Designing a binder against a groove that is both greasy and charged

The site on this target poses a mixed chemical problem. Nonpolar and aromatic side chains invite a greasy partner, but acidic residues sit among them, and strand and loop backbone offers hydrogen bonds that a purely greasy surface would leave unused. A binder has to fill the first, answer the second and reach the third. The target is a DUF1902 domain-containing protein from unclassified Nitrospira, and the binder is a 69-residue miniprotein. All structures here are modelled, and every judgement of binding rests on a computed estimate of the interface, not on a measurement.

Target sequence: MKKPASVTLNVLGVREGETWCAIALEMSLLGYGKTFEKAFEDLQETIIAQVTYAIDHHQTIDHIFIPAEPHYFELHARLKSEALKNRFLNRIQSQQTVYRVGSMRVPRIKASSRPEPQPVS
Starting binder sequence: ESKIPIKLPKNVGDPEARRLKQEFQREVRKIIRDPKKSKEEIREEVRELAREFLEKNPNKFEPRFFFRL

Backbone model:
Amino acid sequence: MKKPASVTLNVLGVREGETWCAIALEMSLLGYGKTFEKAFEDLQETIIAQVTYAIDHHQTIDHIFIPAEPHYFELHARLKSEALKNRFLNRIQSQQTVYRVGSMRVPRIKASSRPEPQPVS
Amino acid sequence: ESKIPIKLPKNVGDPEARRLKQEFQREVRKIIRDPKKSKEEIREEVRELAREFLEKNPNKFEPRFFFRL
Repeated sequence: MKKPASVTLNVLGVREGETWCAIALEMSLLGYGKTFEKAFEDLQETIIAQVTYAIDHHQTIDHIFIPAEPHYFELHARLKSEALKNRFLNRIQSQQTVYRVGSMRVPRIKASSRPEPQPVS
Repeated sequence: ESKIPIKLPKNVGDPEARRLKQEFQREVRKIIRDPKKSKEEIREEVRELAREFLEKNPNKFEPRFFFRL
């Protein structure tokens, strides 16, 4: 069965104090939470709201995909490489308490069916 | 025009900034999910909401990271 086209986003997690921030680097949208998993969930909701709005209002992809600065992509790539090496060597990554890396598929979103308001005389 | 990379905020660890952003996201979702609102009403209400949050919290809130019109 042929699947719809989808986009995978690079997610960088950063902890500062007791708050995690999850960042979709290709979209520069943020989610917050007390754990990385919660921040990731919050980010997913933020993206769904943004993409749904963009589809409903006929915005182009350039309104949605505004990338973060290149050094965040470089950090993500380095952290991903470190995580892969640590798994291969059966080691715990020393920076995992401050940074996390992940990926997120953009959910399939259907245009909202909103009625046009009728004039009332 | 929007291809310029965005510098992410430095206030991630500020609990007030997190609370404000969570509150803003909750209110935006209420507006955009209301079946009684037209597309124009939604746009105008989100714009006003973002303005109110910015006016009350000029150094702790940047709505473009959470919802862009």

In the starting model, the binder's N-terminal loop lies along target residues such as Ile23, Leu30 and Tyr72. Helix 1 faces Thr19 and Tyr32, helix 2 reaches Asp56 and His57, and the C-terminal loop runs past Ser28, Leu30 and Tyr53. This design is the first parent.

Trial 1 makes the changes Lys39Phe/Arg64Ser. On helix 2, Lys39 hydrogen-bonds to the backbone of the target's Asp56 and packs against His57; Arg64, in the C-terminal loop, only grazes Ser28 and Leu29. With both changes applied, predicted contact with the target should weaken sharply, so the parent stays. The model gives no trustworthy pose, so new contacts cannot be read. One plausible factor is that phenylalanine cannot replace lysine's charge or hydrogen bond beside Asp56.

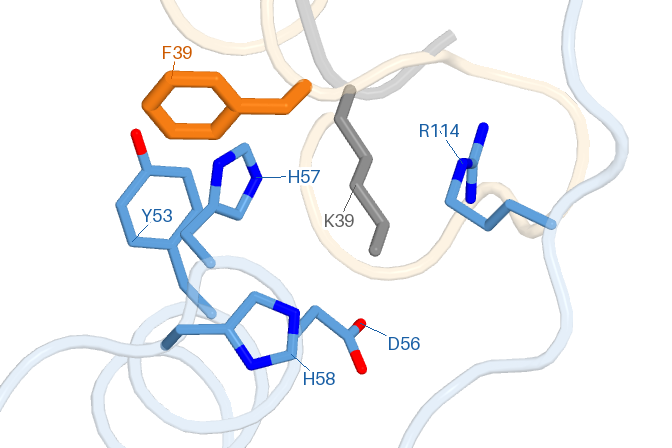
Close-up of Lys39Phe laid onto the earlier design's pose, with the old side chain gray, the new one orange and target residues including Tyr53, Asp56, His57 and Arg114 blue. Dashes in these pictures mark polar contacts in a single prediction; only those that persist from model to model count as bonds in the text.

Trial 2 makes the changes Val12Ala/Ile32Leu/Leu69Val. Val12, in the N-terminal loop, packs on the target's Glu16 and Cys21; Ile32, on helix 1, grazes Ala49; Leu69, at the C-terminus, packs on Tyr53, and its backbone bonds to Gln59. What the variant does to predicted binding, relative to the parent, is improve it, and all three changes carry forward. Ala12 keeps Cys21, Leu32 now packs on Ala49 and Tyr53, and Val69 keeps both contacts. The pose also shifts, bringing the binder's Ile6 onto His71 and Tyr72. Better nonpolar packing probably helps, but the three changes cannot be separated.

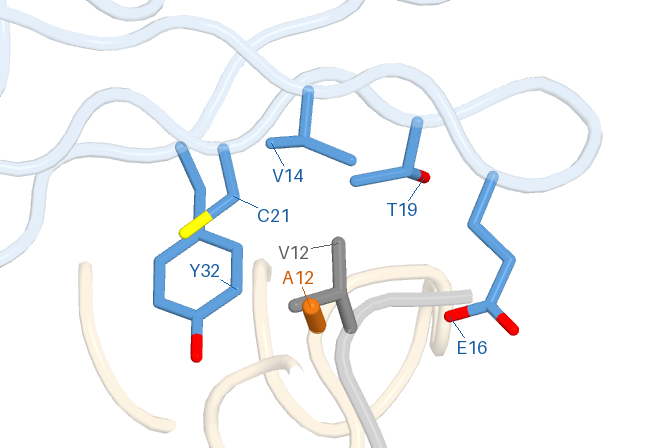
Close-up of Val12Ala with the target's Val14, Glu16, Thr19, Cys21 and Tyr32.

Trial 3 makes the changes Arg18Ala/Asn57His/Phe65Tyr. Arg18, on helix 1, packs on the target's Thr19, Tyr32, Gly33 and Lys34. Asn57 has no steady contact, and Phe65, in the C-terminal loop, packs on Ser28, Leu30 and Tyr72. The model suggests that this combination leaves affinity far lower than before, and the parent stays. No reliable pose emerges. Alanine is too short to cover what Arg18 covers, which may matter, but the trial does not isolate it.

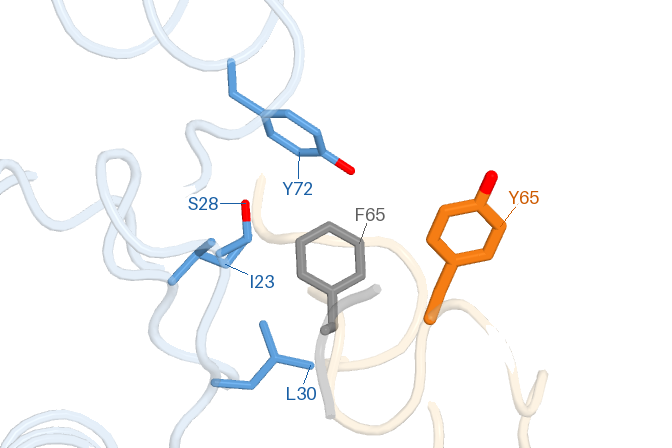
Close-up of Phe65Tyr laid onto the earlier design's pose, with the target's Ile23, Ser28, Leu30 and Tyr72.

Trial 4 makes the changes Pro9Leu/Gly13Ala/Arg18Ala. Pro9 packs on the target's Ile23, Leu30 and Tyr72, while Gly13, in the same N-terminal loop, just brushes Glu16 and Thr19. Arg18 has the contacts described in trial 3. The computed verdict is much reduced binding, and the parent stays. Again the pose is too uncertain to read. Losing the long Arg18 side chain is a possible cause here too, though it has company both times.

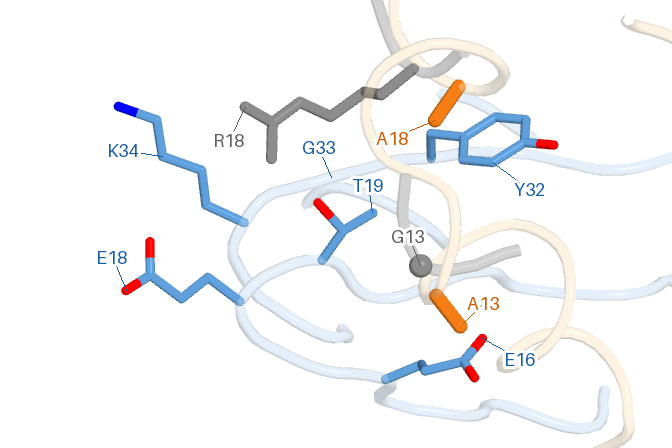
Close-up of Arg18Ala and Gly13Ala laid onto the earlier design's pose, with target residues including Glu16, Thr19, Tyr32 and Lys34.

Trial 5 makes the changes Gly13Val/Gln22Arg. Gly13 brushes the target's Glu16 and Thr19; Gln22, on helix 1, uses its side chain to hydrogen-bond to the backbone of Tyr32. The variant should bind the target far less avidly than the parent, by prediction, so neither change is kept. Val13 packs on Glu16, but Arg22 finds no steady partner, and the binder's Arg68 loses its bond to the Ser28 backbone. The lost Tyr32 hydrogen bond is a likely contributor.

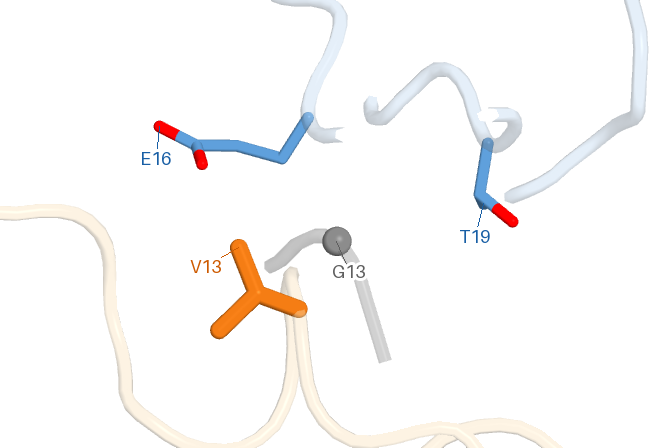
Close-up of Gly13Val with the target's Glu16 and Thr19.

Trial 6 makes the changes Ile6Asp/Arg29Asn/Arg68Thr. Ile6, in the N-terminal loop, sits among the target's His71, Tyr72, Leu75 and Tyr99. Arg29, on helix 1, forms a salt bridge with Glu45. Arg68, near the C-terminus, hydrogen-bonds through its side chain to the backbones of Met27 and Ser28, packs on His63 and Ile66, and bonds to Gln50 through its own backbone. The variant is predicted to associate less readily than the parent, which stays. In a different pose, Asp6 and Asn29 have no steady contact and Thr68 keeps only the Ser28 bond. A charged aspartate suits a nonpolar and aromatic pocket poorly, and asparagine cannot pair with Glu45 as arginine does.

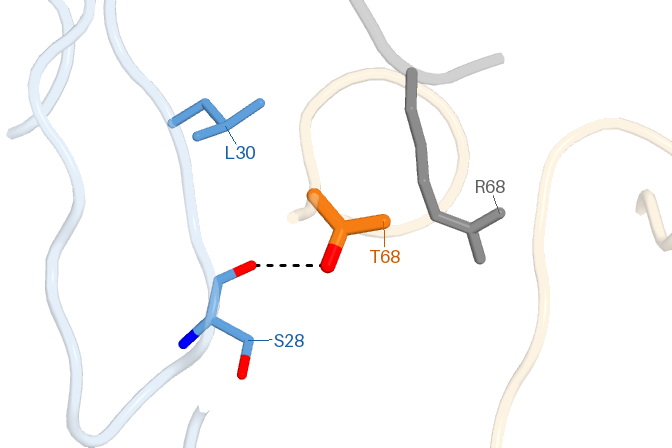
Close-up of Arg68Thr, the old binder laid onto the new pose, with the target's Ser28 and Leu30.

Trial 7 makes the changes Gly13Arg/Arg29His/Arg68Gln. The parent's contacts are as before: Gly13 brushing the target's Glu16 and Thr19, Arg29 paired with Glu45, and Arg68 holding the Met27 and Ser28 backbones. With these changes, predicted contact should weaken greatly, and the parent stays. The pose cannot be trusted. Glutamine lacks arginine's charge and length, and histidine is a weaker partner for an acid; either could contribute.

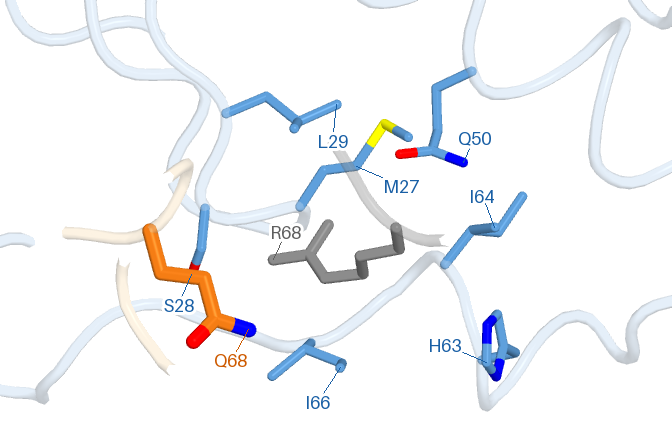
Close-up of Arg68Gln laid onto the earlier design's pose, with target residues including Met27, Ser28, Gln50, His63 and Ile66.

Trial 8 makes the changes Gln25Glu/Leu32Phe. Both residues are on helix 1: Gln25 packs on the target's Thr46, and Leu32 on Ala49 and Tyr53. What the pair does to predicted binding is reduce it severely, so the parent stays. Glu25 gains a hydrogen bond to Thr46 but comes close to Asp42, and Phe32 keeps its old neighbors. Repulsion between the two acids is the likeliest visible fault; the contacts show no clear penalty for phenylalanine.

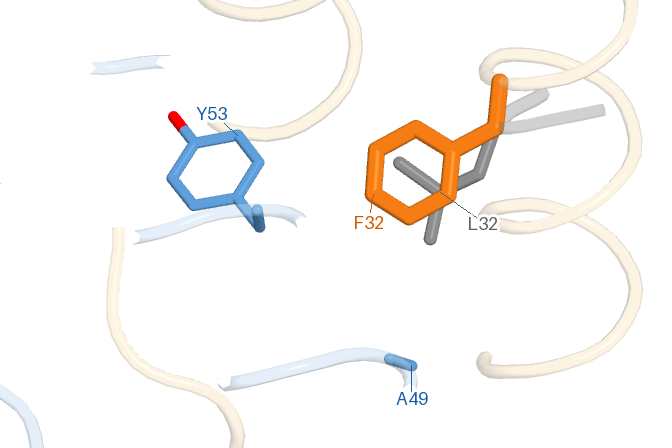
Close-up of Leu32Phe with the target's Ala49 and Tyr53.

Trial 9 makes the changes Ala12Leu/Phe66Ile. Ala12 packs on the target's Cys21, and Phe66, in the C-terminal loop, grazes Leu29. The model puts affinity far lower than before, and the parent stays. Leu12 loses Cys21, while Ile66 still only grazes Leu29. Elsewhere, the binder's Lys21 loses its salt bridge with Asp42 and its hydrogen bond to Thr46. Leucine may simply be too large at position 12.

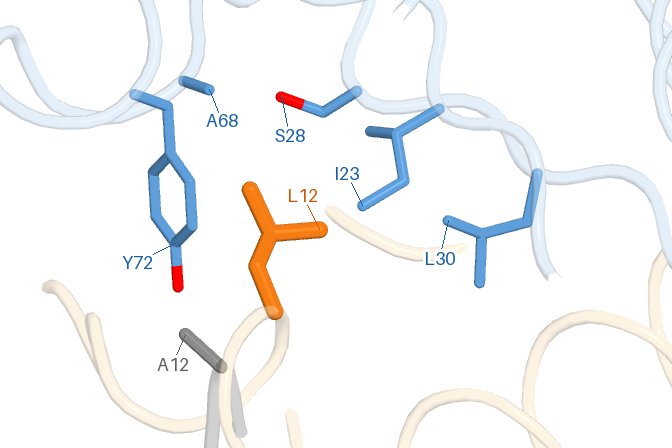
Close-up of Ala12Leu, the old binder laid onto the new pose, with the target's Ile23, Ser28, Leu30, Ala68 and Tyr72.

Trial 10 makes the changes Lys21Tyr/Leu32Ile. Lys21, on helix 1, hydrogen-bonds to the backbone of the target's Leu30, packs on Tyr32 and Thr46, and engages Asp42 and Thr46 through polar contacts. Leu32 packs on Ala49 and Tyr53. The computed verdict is improved binding, and both changes carry forward. Tyr21 keeps the Leu30 backbone bond and packs on Leu30 and Tyr32. Ile32 adds Thr52 and a backbone bond to Arg114. The binder's Arg29 now pairs with Asp42, so the charge lost at position 21 appears to be covered while an aromatic ring adds packing.

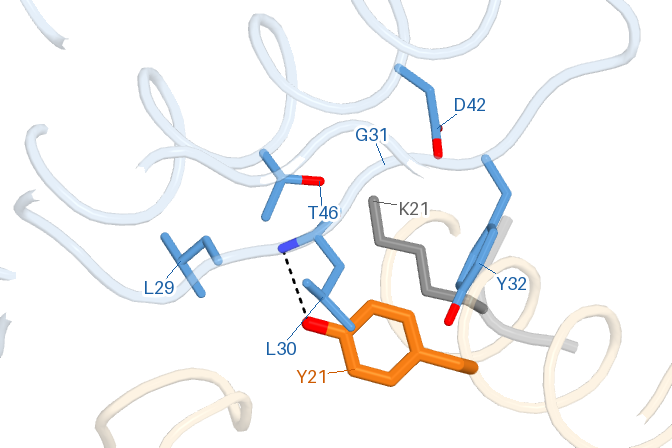
Close-up of Lys21Tyr with target residues including Leu30, Tyr32, Asp42 and Thr46.

Trial 11 makes the changes Lys7Glu/Lys39Arg/Arg68Phe. Lys7, in the N-terminal loop, bonds through its backbone to the target's His71 and Tyr72. Lys39 packs on Asp56 and Arg114, with a backbone bond to His57. Arg68 still holds the Met27 backbone and packs on Gln50, His63 and Ile66. The variant should bind far less avidly than the parent, by prediction, and the parent stays. Arg39 actually gains a salt bridge with Asp56, but Glu7 loses the His71 bond and Phe68 keeps only Ile66 and its backbone bond to Gln50. Phenylalanine's inability to hydrogen-bond to the Met27 backbone probably costs more than Arg39 gains.

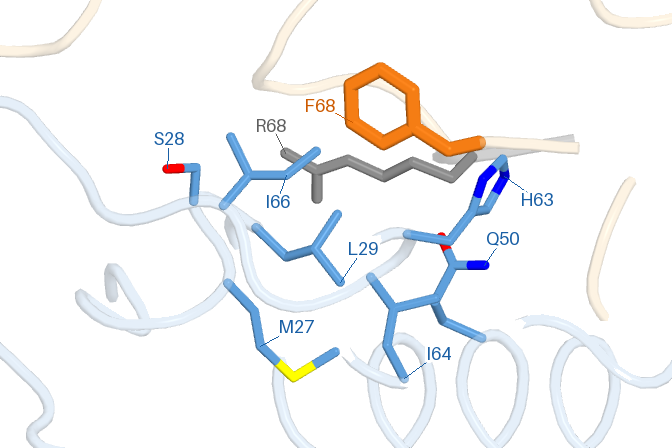
Close-up of Arg68Phe with target residues including Met27, Ser28, Gln50, His63 and Ile66.

Trial 12 makes the changes Arg43Ser/Phe67Ser. Arg43, on helix 2, packs on the target's His57; Phe67, in the C-terminal loop, packs on Ala49, Gln50 and Tyr53. The variant is predicted to associate far less readily than the parent, which stays. The pose shifts, Ser43 only skims Tyr53 and His57, and Ser67 touches nothing steadily. Serine is too small and polar to replace the phenylalanine ring, a likely part of the loss.

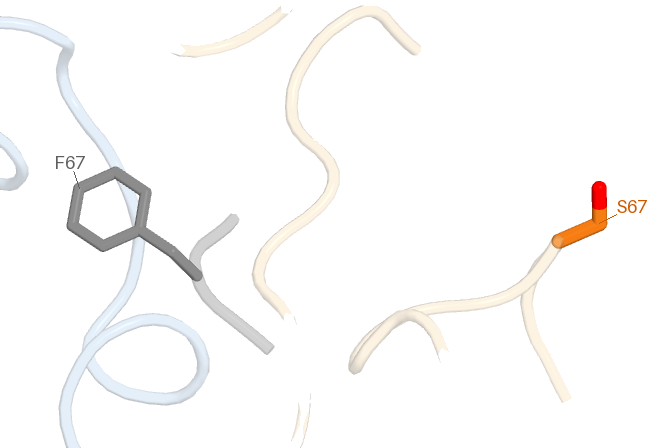
Close-up of Phe67Ser, the old binder laid onto the new pose, with no target residue close enough to be drawn.

Trial 13 makes the changes Arg43Lys/Arg68Met. Arg43 packs on the target's His57, and Arg68 has the contacts given in trial 11. With both applied, predicted contact should weaken markedly, and the parent stays. Lys43 keeps His57, but Met68 has no steady contact, and the pose shifts. Methionine is long but has neither charge nor hydrogen-bonding groups to offer the backbone, so position 68 is the more likely source of trouble.

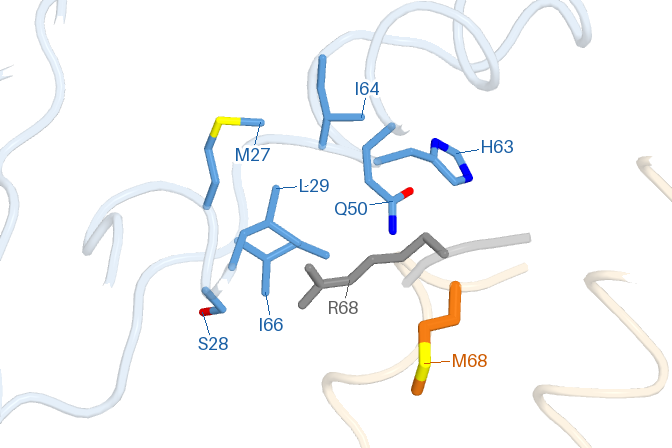
Close-up of Arg68Met with target residues including Met27, Ser28, Gln50, His63 and Ile66.

Trial 14 makes the changes Gln22Leu/Lys36Phe/Arg64Phe. Gln22 hydrogen-bonds to the target's Tyr32 backbone and packs on Tyr32 and Asp42. Lys36, in the loop between the helices, has no steady contact. Arg64 packs on Ser28 and hydrogen-bonds to the Pro67 backbone. What the three do to predicted binding is reduce it severely, so the parent stays. Leu22 keeps only Tyr32, Phe36 skims Pro115, and Phe64 finds nothing steady. Two side-chain hydrogen bonds go with the polar groups, which plausibly explains much of the drop.

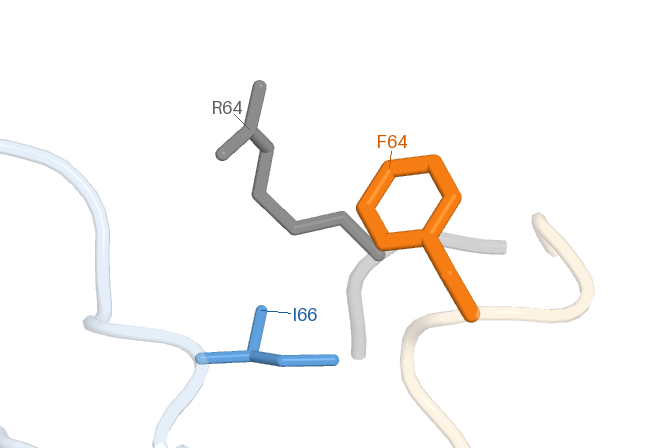
Close-up of Arg64Phe, the old binder laid onto the new pose, with the target's Ile66.

Trial 15 makes the changes Tyr21Met/Phe65Tyr. Tyr21 hydrogen-bonds to the target's Leu30 backbone and packs on Leu30 and Tyr32; Phe65 packs on Ser28, Leu30 and Tyr72. The model suggests affinity higher than before, and both changes carry forward. Met21 keeps only Tyr32, whereas Tyr65 keeps all its neighbors, adds Ala68 and hydrogen-bonds with Glu69. The new hydroxyl, which phenylalanine lacks, is the likely gain. Phe65Tyr also appears in trial 3, so its companions there may have masked any benefit.

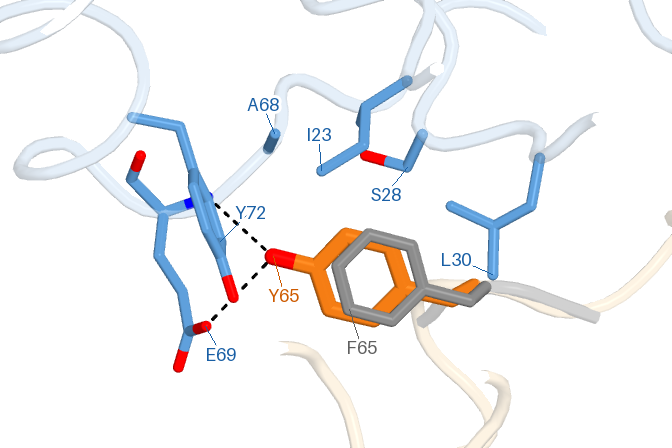
Close-up of Phe65Tyr with target residues including Ser28, Leu30, Ala68, Glu69 and Tyr72.

Trial 16 makes the changes Ala12Ile/Arg29Met/Lys39Trp. Ala12 packs on the target's Cys21, Arg29 pairs with Asp42 and Glu45 and hydrogen-bonds to Thr46, and Lys39 packs on Asp56 and Arg114 with a backbone bond to His57. The computed verdict is much reduced binding, and the parent stays. Ile12 moves to Ile23, Met29 retains only Thr46, and Trp39 gains Glu116 but loses the backbone bond. Uncharged methionine leaves two acids unanswered, probably a substantial cost.

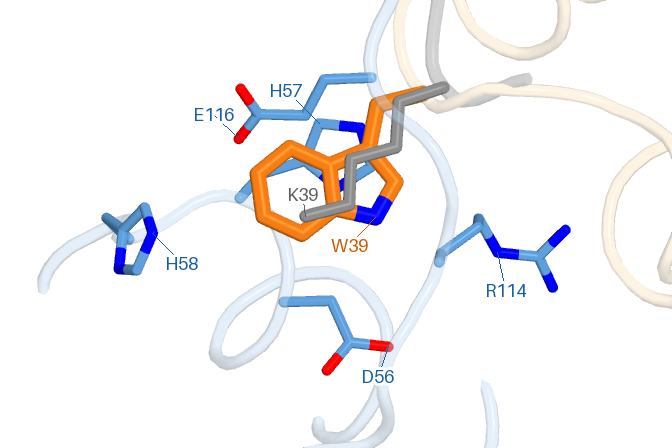
Close-up of Lys39Trp, the old binder laid onto the new pose, with target residues including Asp56, His57, Arg114 and Glu116.

Trial 17 makes the changes Asp34Trp/Ser38Asn/Arg68Glu. Asp34 and Ser38 lie in the loop between the helices; the first bonds through its backbone to the target's Arg114, and the second packs on Pro117. Arg68 holds the Met27 backbone and packs on His63 and Ile66. The variant should bind far less avidly than the parent, by prediction, and the parent stays. No dependable pose results. Glutamate reverses arginine's charge and is shorter, so it is a doubtful substitute at position 68.

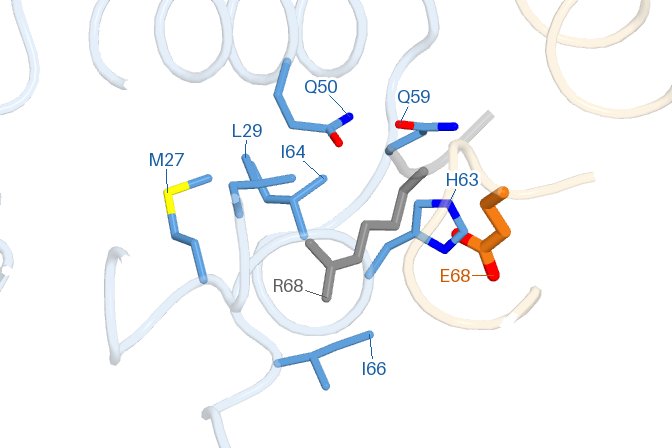
Close-up of Arg68Glu laid onto the earlier design's pose, with target residues including Met27, Gln50, Gln59, His63 and Ile66.

Trial 18 makes the changes Gly13Glu/Met21Val/Arg68Thr. Gly13 brushes the target's Glu16, Met21 packs on Tyr32, and Arg68 has the contacts given in trial 17. The variant is predicted to associate far less readily than the parent, which stays. The pose shifts: Glu13 and Thr68 have no steady contact, Val21 moves to Leu30, and the binder's Gln22 loses its Tyr32 backbone bond. Short threonine cannot reach as arginine does, and an acid at position 13 is a poor match for nearby Glu16.

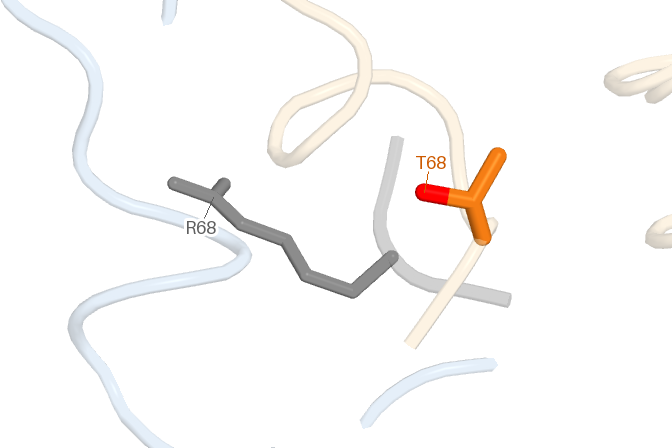
Close-up of Arg68Thr, the old binder laid onto the new pose, with no target residue close enough to be drawn.

The overall best is therefore the parent set in trial 15. It differs from the start by Val12Ala, Lys21Met, Phe65Tyr and Leu69Val, position 32 having returned to isoleucine, and it is predicted to bind far better than the start.

Final binder sequence: ESKIPIKLPKNAGDPEARRLMQEFQREVRKIIRDPKKSKEEIREEVRELAREFLEKNPNKFEPRYFFRV

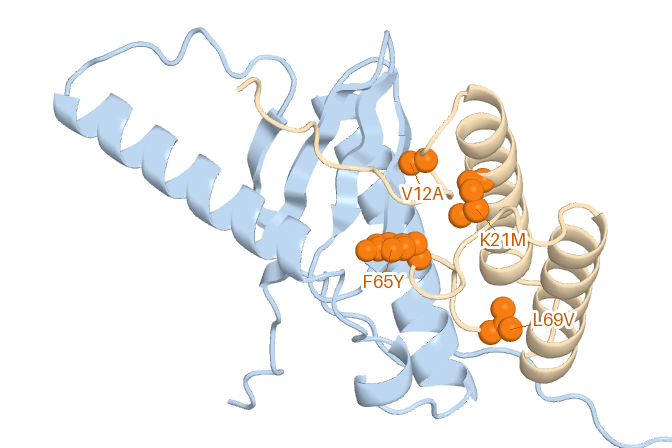
The whole final complex, target pale blue and binder pale orange, with the side chains that differ from the start as orange spheres.

What this target wants, as far as the predictions favor anything, is a greasy core framed by well-placed polar groups. Binder positions 6, 32 and 67 call for nonpolar side chains: Ile6 for the pocket around His71, Tyr72, Leu75 and Tyr99, isoleucine or leucine at 32 beside Ala49 and Tyr53, and Phe67 over the same two residues. Position 12 favors small alanine over leucine or isoleucine. Position 65 favors tyrosine, which packs and also bonds to Glu69. Position 21 tolerates lysine, tyrosine or methionine, provided other contacts hold.

The polar frame matters as much. Arg68 reaches the Met27 backbone, and no replacement tried there, whether polar, greasy or acidic, accompanies a gain. Arg29 answers Asp42 and Glu45, Gln22 holds the Tyr32 backbone, and Arg18 and Lys39 also look worth keeping. Gly13 is best left alone. Avoid new acids near Asp42 or Glu16, and avoid trading hydrogen-bonding side chains for greasy ones. Because every trial combines changes, these are leanings rather than proofs, and single changes would test them best.